Client: The target is the oxoglutarate dehydrogenase inhibitor from Variovorax: MPRLFIEGPTGIADVVQLQIPRTTVGRSLANTIVLDDLRVSRLHAVIDLEAPFFIVKDLWSKNGVYLNGRKVHARALSSGDTLNVGDCSIRFIAEKDYEEAVAEPLGSIPGFQMHRMVSSAP

My starting nanobody is: QVQLVESGGGSVQAGGSLRLSCAASGQTSSIKFMGWFRQAPGKEREGVAALNVPFDVPYYADSVKGRFTVSLDNAKNTVYLQMNSLKPEDTALYYCAASLSRDIEPLDPKDYDYWGQGTQVTVSA

In silico complex, binder last:
Amino acid sequence: MPRLFIEGPTGIADVVQLQIPRTTVGRSLANTIVLDDLRVSRLHAVIDLEAPFFIVKDLWSKNGVYLNGRKVHARALSSGDTLNVGDCSIRFIAEKDYEEAVAEPLGSIPGFQMHRMVSSAP
Amino acid sequence: QVQLVESGGGSVQAGGSLRLSCAASGQTSSIKFMGWFRQAPGKEREGVAALNVPFDVPYYADSVKGRFTVSLDNAKNTVYLQMNSLKPEDTALYYCAASLSRDIEPLDPKDYDYWGQGTQVTVSA
């Protein structure tokens, strides 16, 4: 199961497992992934499983969704891709590549994802 | 202007199922969100489920996740609420609502512009 490595503008990071078939992203607490960032729309984006691909879709957000620096409306994700939503950074990592992603610039963080309020509702 | 008409309410025993319908008419192309809300006697109206209509993206209250499903029939301008594994605490007057805004709190009744008259759901133990 792919994982998302989420980093806010203050450097606080979290790791979230994607919800199948749909993971929603936004500032509203109604989302699967809640981003506490005023530049994030309340209902900003969705990541859908359209097998065999995960597709990110912008939900008419105010500031858009950026994939590897380019603004997108809808695009398939590949392992190692970086999404920017507001001032937040989200890396998409396939499970087999997870160990390489954990070495990212926030230092040594093997237990970093514990006790976050970022929702992974069923 | 948008008009909303709910149907499908009724009485069932705990563990049963009901399907509510909300038919929208008028200027339905302007609708961005359709939501289901409920109000039990002596309680405030609370959000149950909502649908981002153009993208077909649902949102659910925690109390109903896994039991309720919202869906859309575009050809009929109708939103459904499939309610499974019903509990006595689901007993309430259920309302359909619509919002013309894209940036809302989907389960907050204050963000919805148009409302139906409600349909009663009663779940007995």

How does it sit?

Consultant: Every structure and binding outcome here is predicted, and none is measured. Numbering is sequential along each chain, with no antibody scheme.

The binder's CDR2 lies across target R22, T24, V46, L59 and W60. Its CDR3 meets target loop residues S28, A30, R42 and L43, with binder D103 and D111 forming salt bridges to that arginine. From CDR1, K32 leans on target W60 and F33 on target L43. Each step compares a binder mutation with the best design so far, the parent sequence.

Client: I104 in CDR3 only grazes target R42 and L43. I104->D: good idea or bad idea for binding?

Consultant: Bad idea; predicted binding drops sharply, and no reliable pose emerges. The isoleucine may support the loop's shape in a way a small, charged residue cannot.

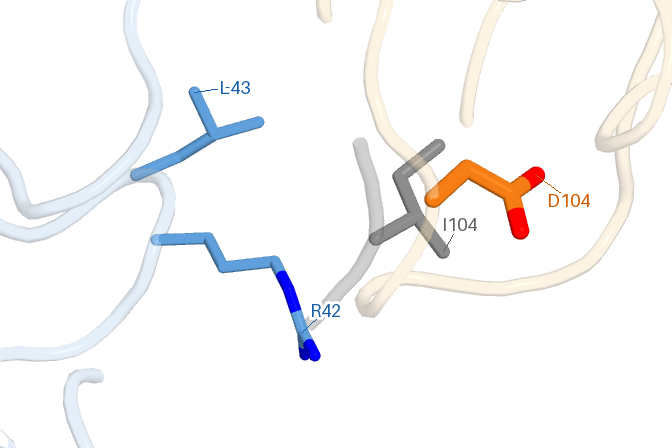
I104->D beside target R42 and L43, with the old side chain gray, the new one orange and target residues blue. Throughout, dashed lines are the polar contacts of just the one model drawn; only those that persist from model to model count as bonds in the text.

Client: N52 in CDR2 just brushes target L59. Could N52->Q weaken the interaction?

Consultant: Yes, it is expected to weaken it greatly, with no dependable placement on the target. Glutamine keeps the amide but adds a carbon, so length may matter here, perhaps for shaping CDR2.

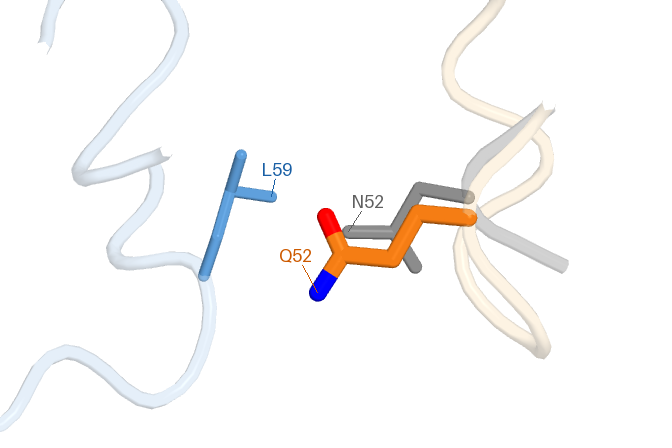
N52->Q near target L59.

Client: V57 in CDR2 rests against target strand residues R22 and V46. Does V57->E enhance binding?

Consultant: No, it greatly reduces predicted binding, and the pose becomes uncertain. An acid near an arginine looks attractive, but this spot probably needs valine's compact, nonpolar surface.

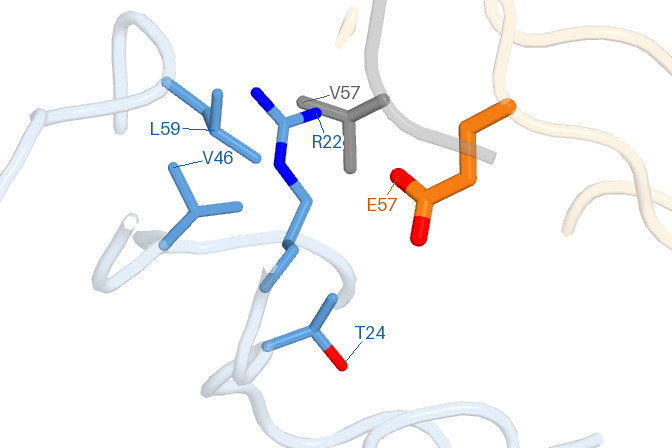
V57->E with target R22, T24, V46 and L59.

Client: F55 in CDR2 lies against target L59, W60 and H73. Is F55->I better, worse or the same as the parent sequence?

Consultant: Far worse in the prediction, with no convincing complex. Isoleucine is still hydrophobic, which suggests that the ring's reach or flat shape matters.

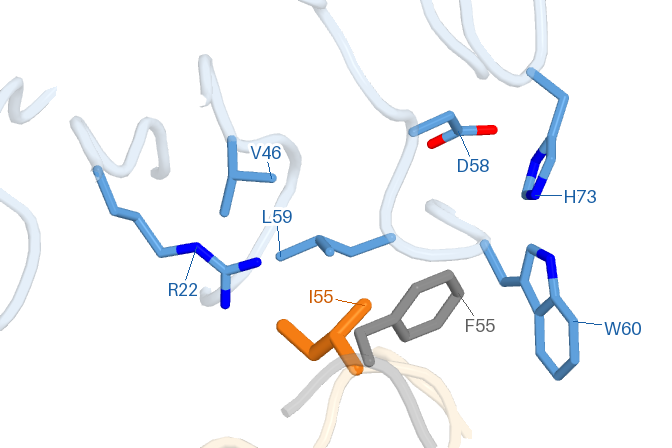
F55->I among target R22, V46, D58, L59, W60 and H73.

Client: P106 in CDR3 touches target A30 and L43. Could P106->G cost the binder some grip?

Consultant: Yes, the modelled grip loosens. Glycine only skims target L43, and binder D103 loses a hydrogen bond to the backbone of target R42. Binder E105 gains polar contacts with target S28 and R42, and binder L107 reaches target A30, but these apparently cannot replace proline's packing and stiffness.

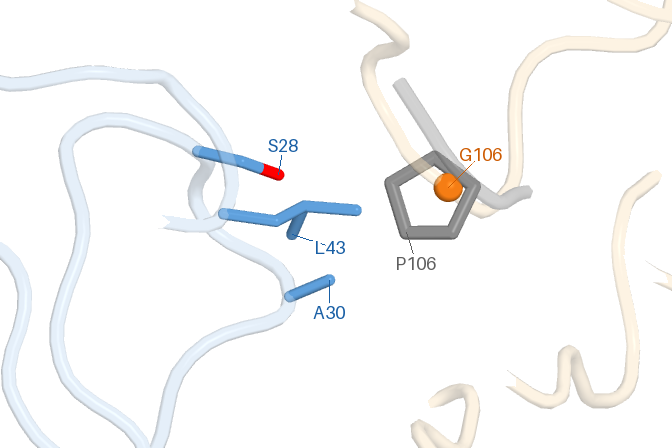
P106->G with target S28, A30 and L43.

Client: In the still unchanged parent sequence, L107 in CDR3 has no steady target contact. If L107->F were the only difference, would binding remain the same?

Consultant: No, it is predicted to increase greatly, and this becomes the parent sequence. The ring settles against target A30, although binder D103 loses its hydrogen bond to the target R42 backbone. Alanine's small side chain plausibly leaves room for a broad nonpolar partner.

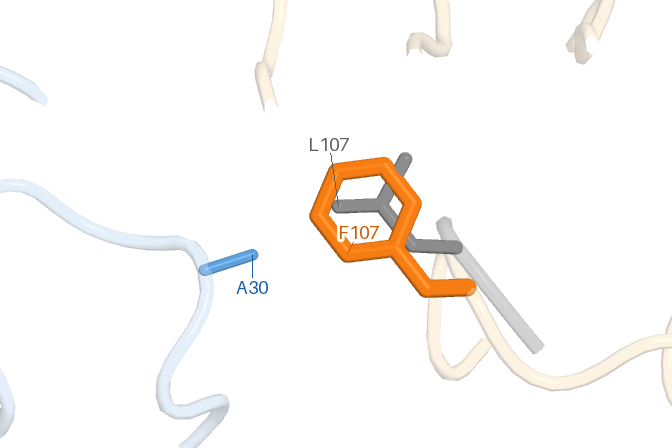
L107->F beside target A30.

Client: Binder F55 now contacts target L59 and W60. F55->Y: good idea or bad idea?

Consultant: Bad idea; computed binding drops. Tyrosine keeps both contacts, touches target H73 and hydrogen bonds to target W60. Perhaps taking its hydroxyl out of water costs more than the bond repays.

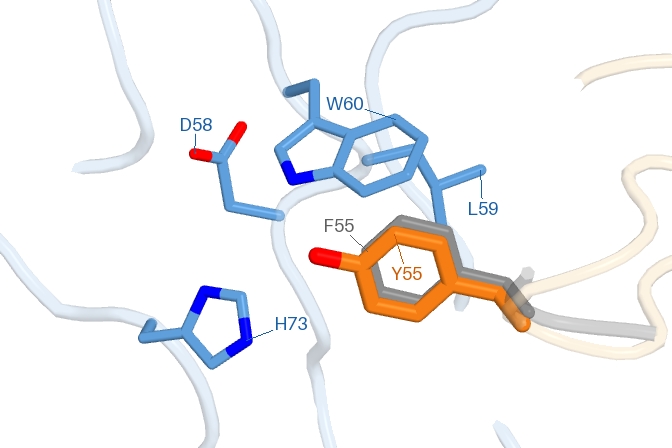
F55->Y with target D58, L59, W60 and H73.

Client: Could F55->M, at that same contact with target L59 and W60, weaken the interaction?

Consultant: Yes, the prediction is weaker binding. Methionine reaches both residues, but binder K32 loses contact with target W60. A flexible chain may organize this patch less well than a rigid ring.

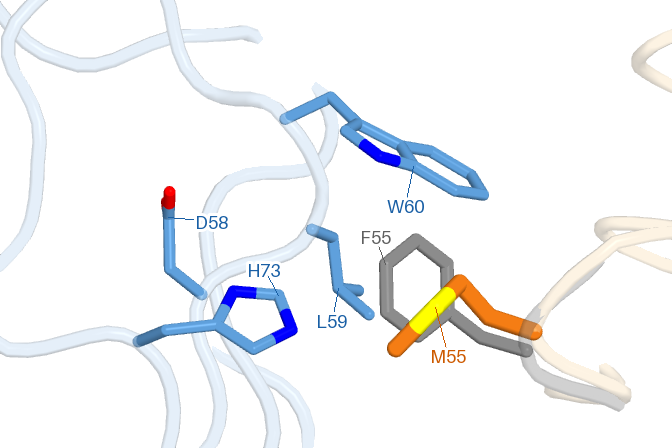
F55->M with target D58, L59, W60 and H73.

Client: Back to binder I104 and its faint contact with target R42 and L43. Does I104->Y enhance binding?

Consultant: No, modelled binding falls steeply. Tyrosine does pack against target L43, so the contacts don't explain the loss. With aspartate also faring badly, I infer a need for isoleucine's particular size and nonpolar character.

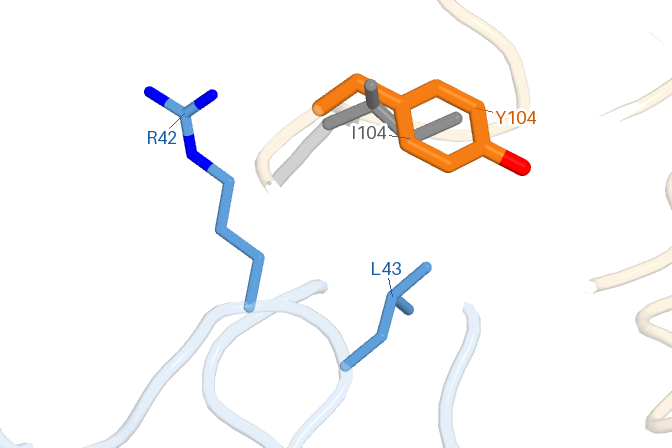
I104->Y beside target R42 and L43.

Client: P58 in CDR2 sits against target R22. Is P58->T better, worse or the same?

Consultant: Worse, as computed. Threonine makes only glancing contact with target R22 and T24. Proline probably supplies both a packing surface and a restrained backbone.

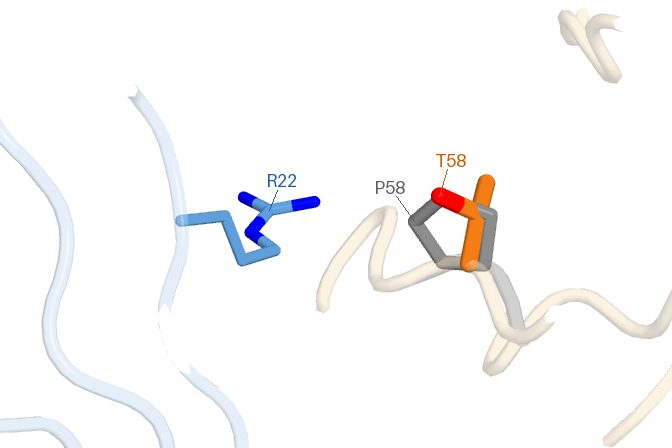
P58->T near target R22.

Client: R102 in CDR3 leans on target W60. Could R102->M cost some grip?

Consultant: No, the predicted grip stays about as before, and the parent sequence keeps arginine. Methionine also lies against target W60, suggesting that this contact depends on a long side chain more than on charge.

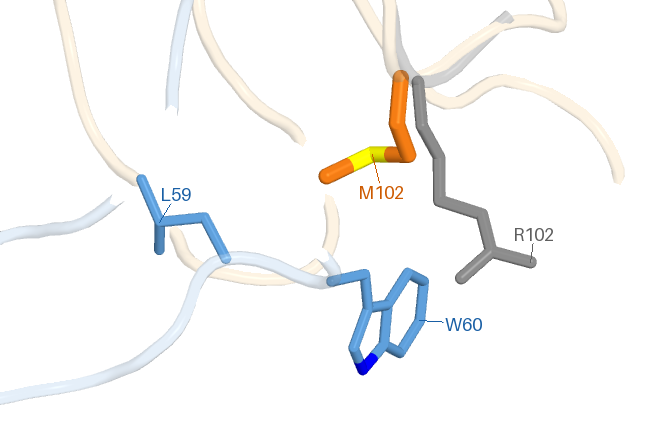
R102->M with target L59 and W60.

Client: If F55->R were the only difference, replacing the ring against target L59 and W60, would binding remain the same?

Consultant: No, it is expected to decrease greatly, and no trustworthy pose remains. A charged group probably suits this hydrophobic patch poorly.

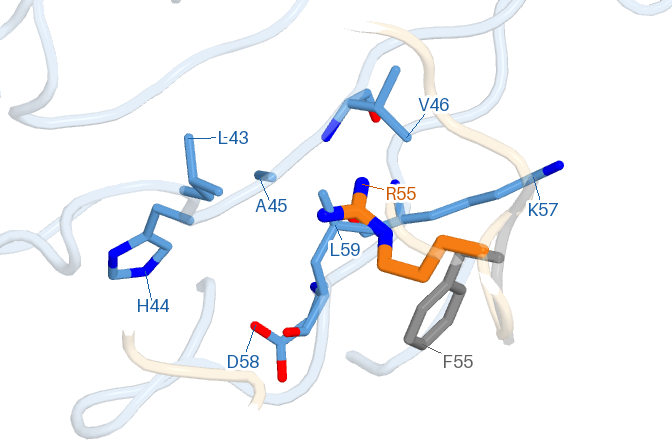
F55->R laid onto the parent sequence's pose, with target residues including L43, V46, D58 and L59.

Client: F33 in CDR1 rests on target L43. F33->I: good idea or bad idea?

Consultant: Good idea; predicted affinity rises, and it joins L107->F in the parent sequence. Isoleucine hardly reaches target L43, but binder D103 now packs against target S41 and R42 and regains its hydrogen bond to the R42 backbone. Binder D111 loses its salt bridge to that arginine. The benefit may be indirect, with a smaller side chain letting CDR3 settle differently.

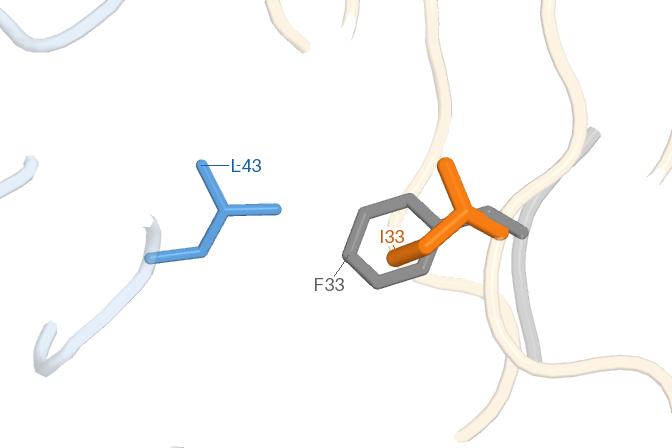
F33->I beside target L43.

Client: In this new parent sequence, F55 still touches target L59 and W60. Could F55->Y weaken the interaction here?

Consultant: Yes, it is again predicted to weaken it. Tyrosine retains both contacts and hydrogen bonds to target W60. The same result in two backgrounds suggests that the hydroxyl itself is unwelcome.

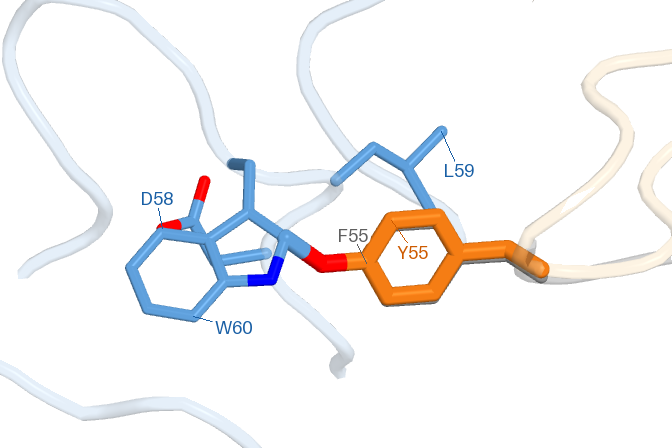
F55->Y with target D58, L59 and W60.

Client: Binder R102 still meets target W60. Does R102->M enhance binding in this background?

Consultant: No, computed binding is essentially unaltered, so arginine stays. Methionine again preserves the contact, consistent with charge mattering little here.

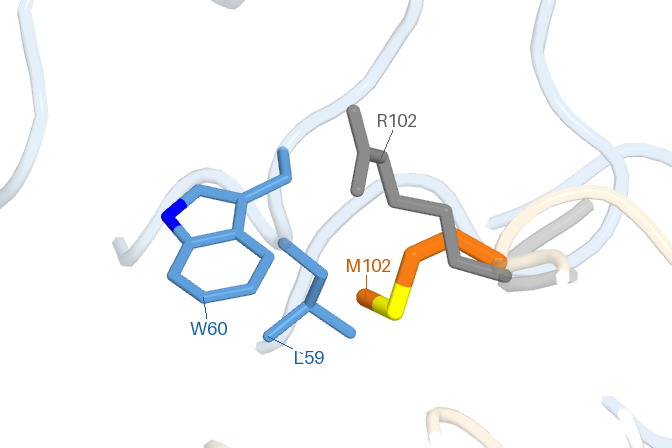
R102->M near target L59 and W60.

Client: D56 in CDR2 hydrogen bonds through its backbone to target R22. Is D56->W better, worse or the same?

Consultant: Worse, by prediction. The backbone bond survives and tryptophan adds no contact, so the interface offers no clear explanation. Aspartate may simply suit an exposed loop position better.

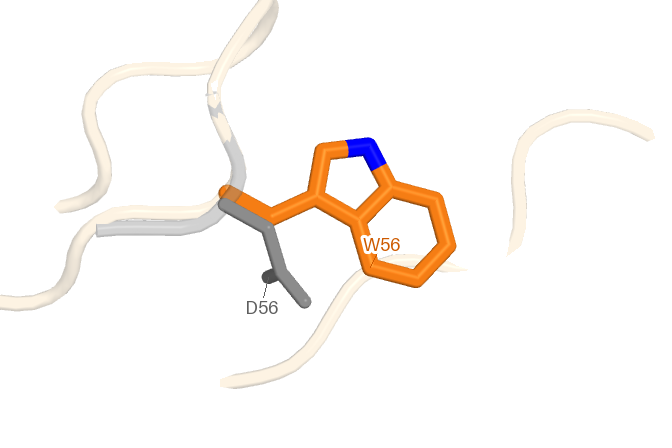
D56->W, with no target residue close enough to be drawn.

Client: D103 in CDR3 nestles against target S41 and R42, with a salt bridge to R42 and a hydrogen bond to its backbone. Could D103->W cost some grip?

Consultant: Yes, the modelled grip loosens greatly. Tryptophan bonds through its own backbone to target R42, hydrogen bonds to the target W60 backbone and touches target K62. But aspartate's salt bridge is gone, binder E105 loses its packing and salt bridge with target R42, and binder P58 leaves target R22. Swapping a small acid for a bulky ring likely disrupts the charge pairing around target R42.

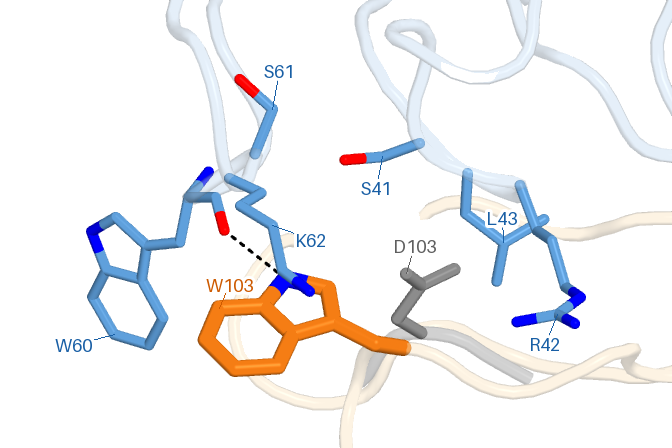
D103->W among target S41, R42, L43, W60, S61 and K62.

Client: Which design comes out best overall?

Consultant: F33->I + L107->F, which has a confident modelled interface and is predicted to bind far better than the start: QVQLVESGGGSVQAGGSLRLSCAASGQTSSIKIMGWFRQAPGKEREGVAALNVPFDVPYYADSVKGRFTVSLDNAKNTVYLQMNSLKPEDTALYYCAASLSRDIEPFDPKDYDYWGQGTQVTVSA

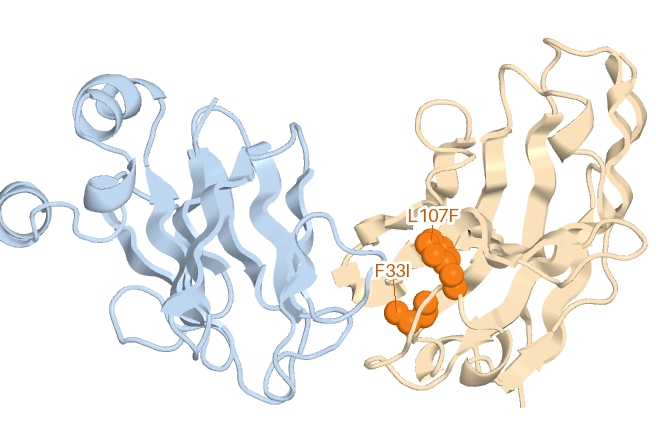
The whole final complex, with the target pale blue, the binder pale orange and the side chains from F33->I + L107->F as orange spheres.

Client: So what does this target want from a binder?

Consultant: The predictions favor acids at binder D103 and E105, paired with target R42, amid well-fitted nonpolar contacts. Target L59 and W60 prefer phenylalanine at binder 55 over every replacement tried, while binder 102 can meet that tryptophan with arginine or methionine. Compact binder V57 and P58 suit the strand surface around target R22. Binder Y59, never varied, and P106 cover target A30 and L43, and phenylalanine at binder 107 adds packing on that alanine. At binder 33, isoleucine is favored over phenylalanine.

They argue against charge at binder 55, 57 or 104, large rings at 56, 103 or 104, and giving up proline at 58 or 106. They also favor keeping binder N52 and I104, although both scarcely touch the target.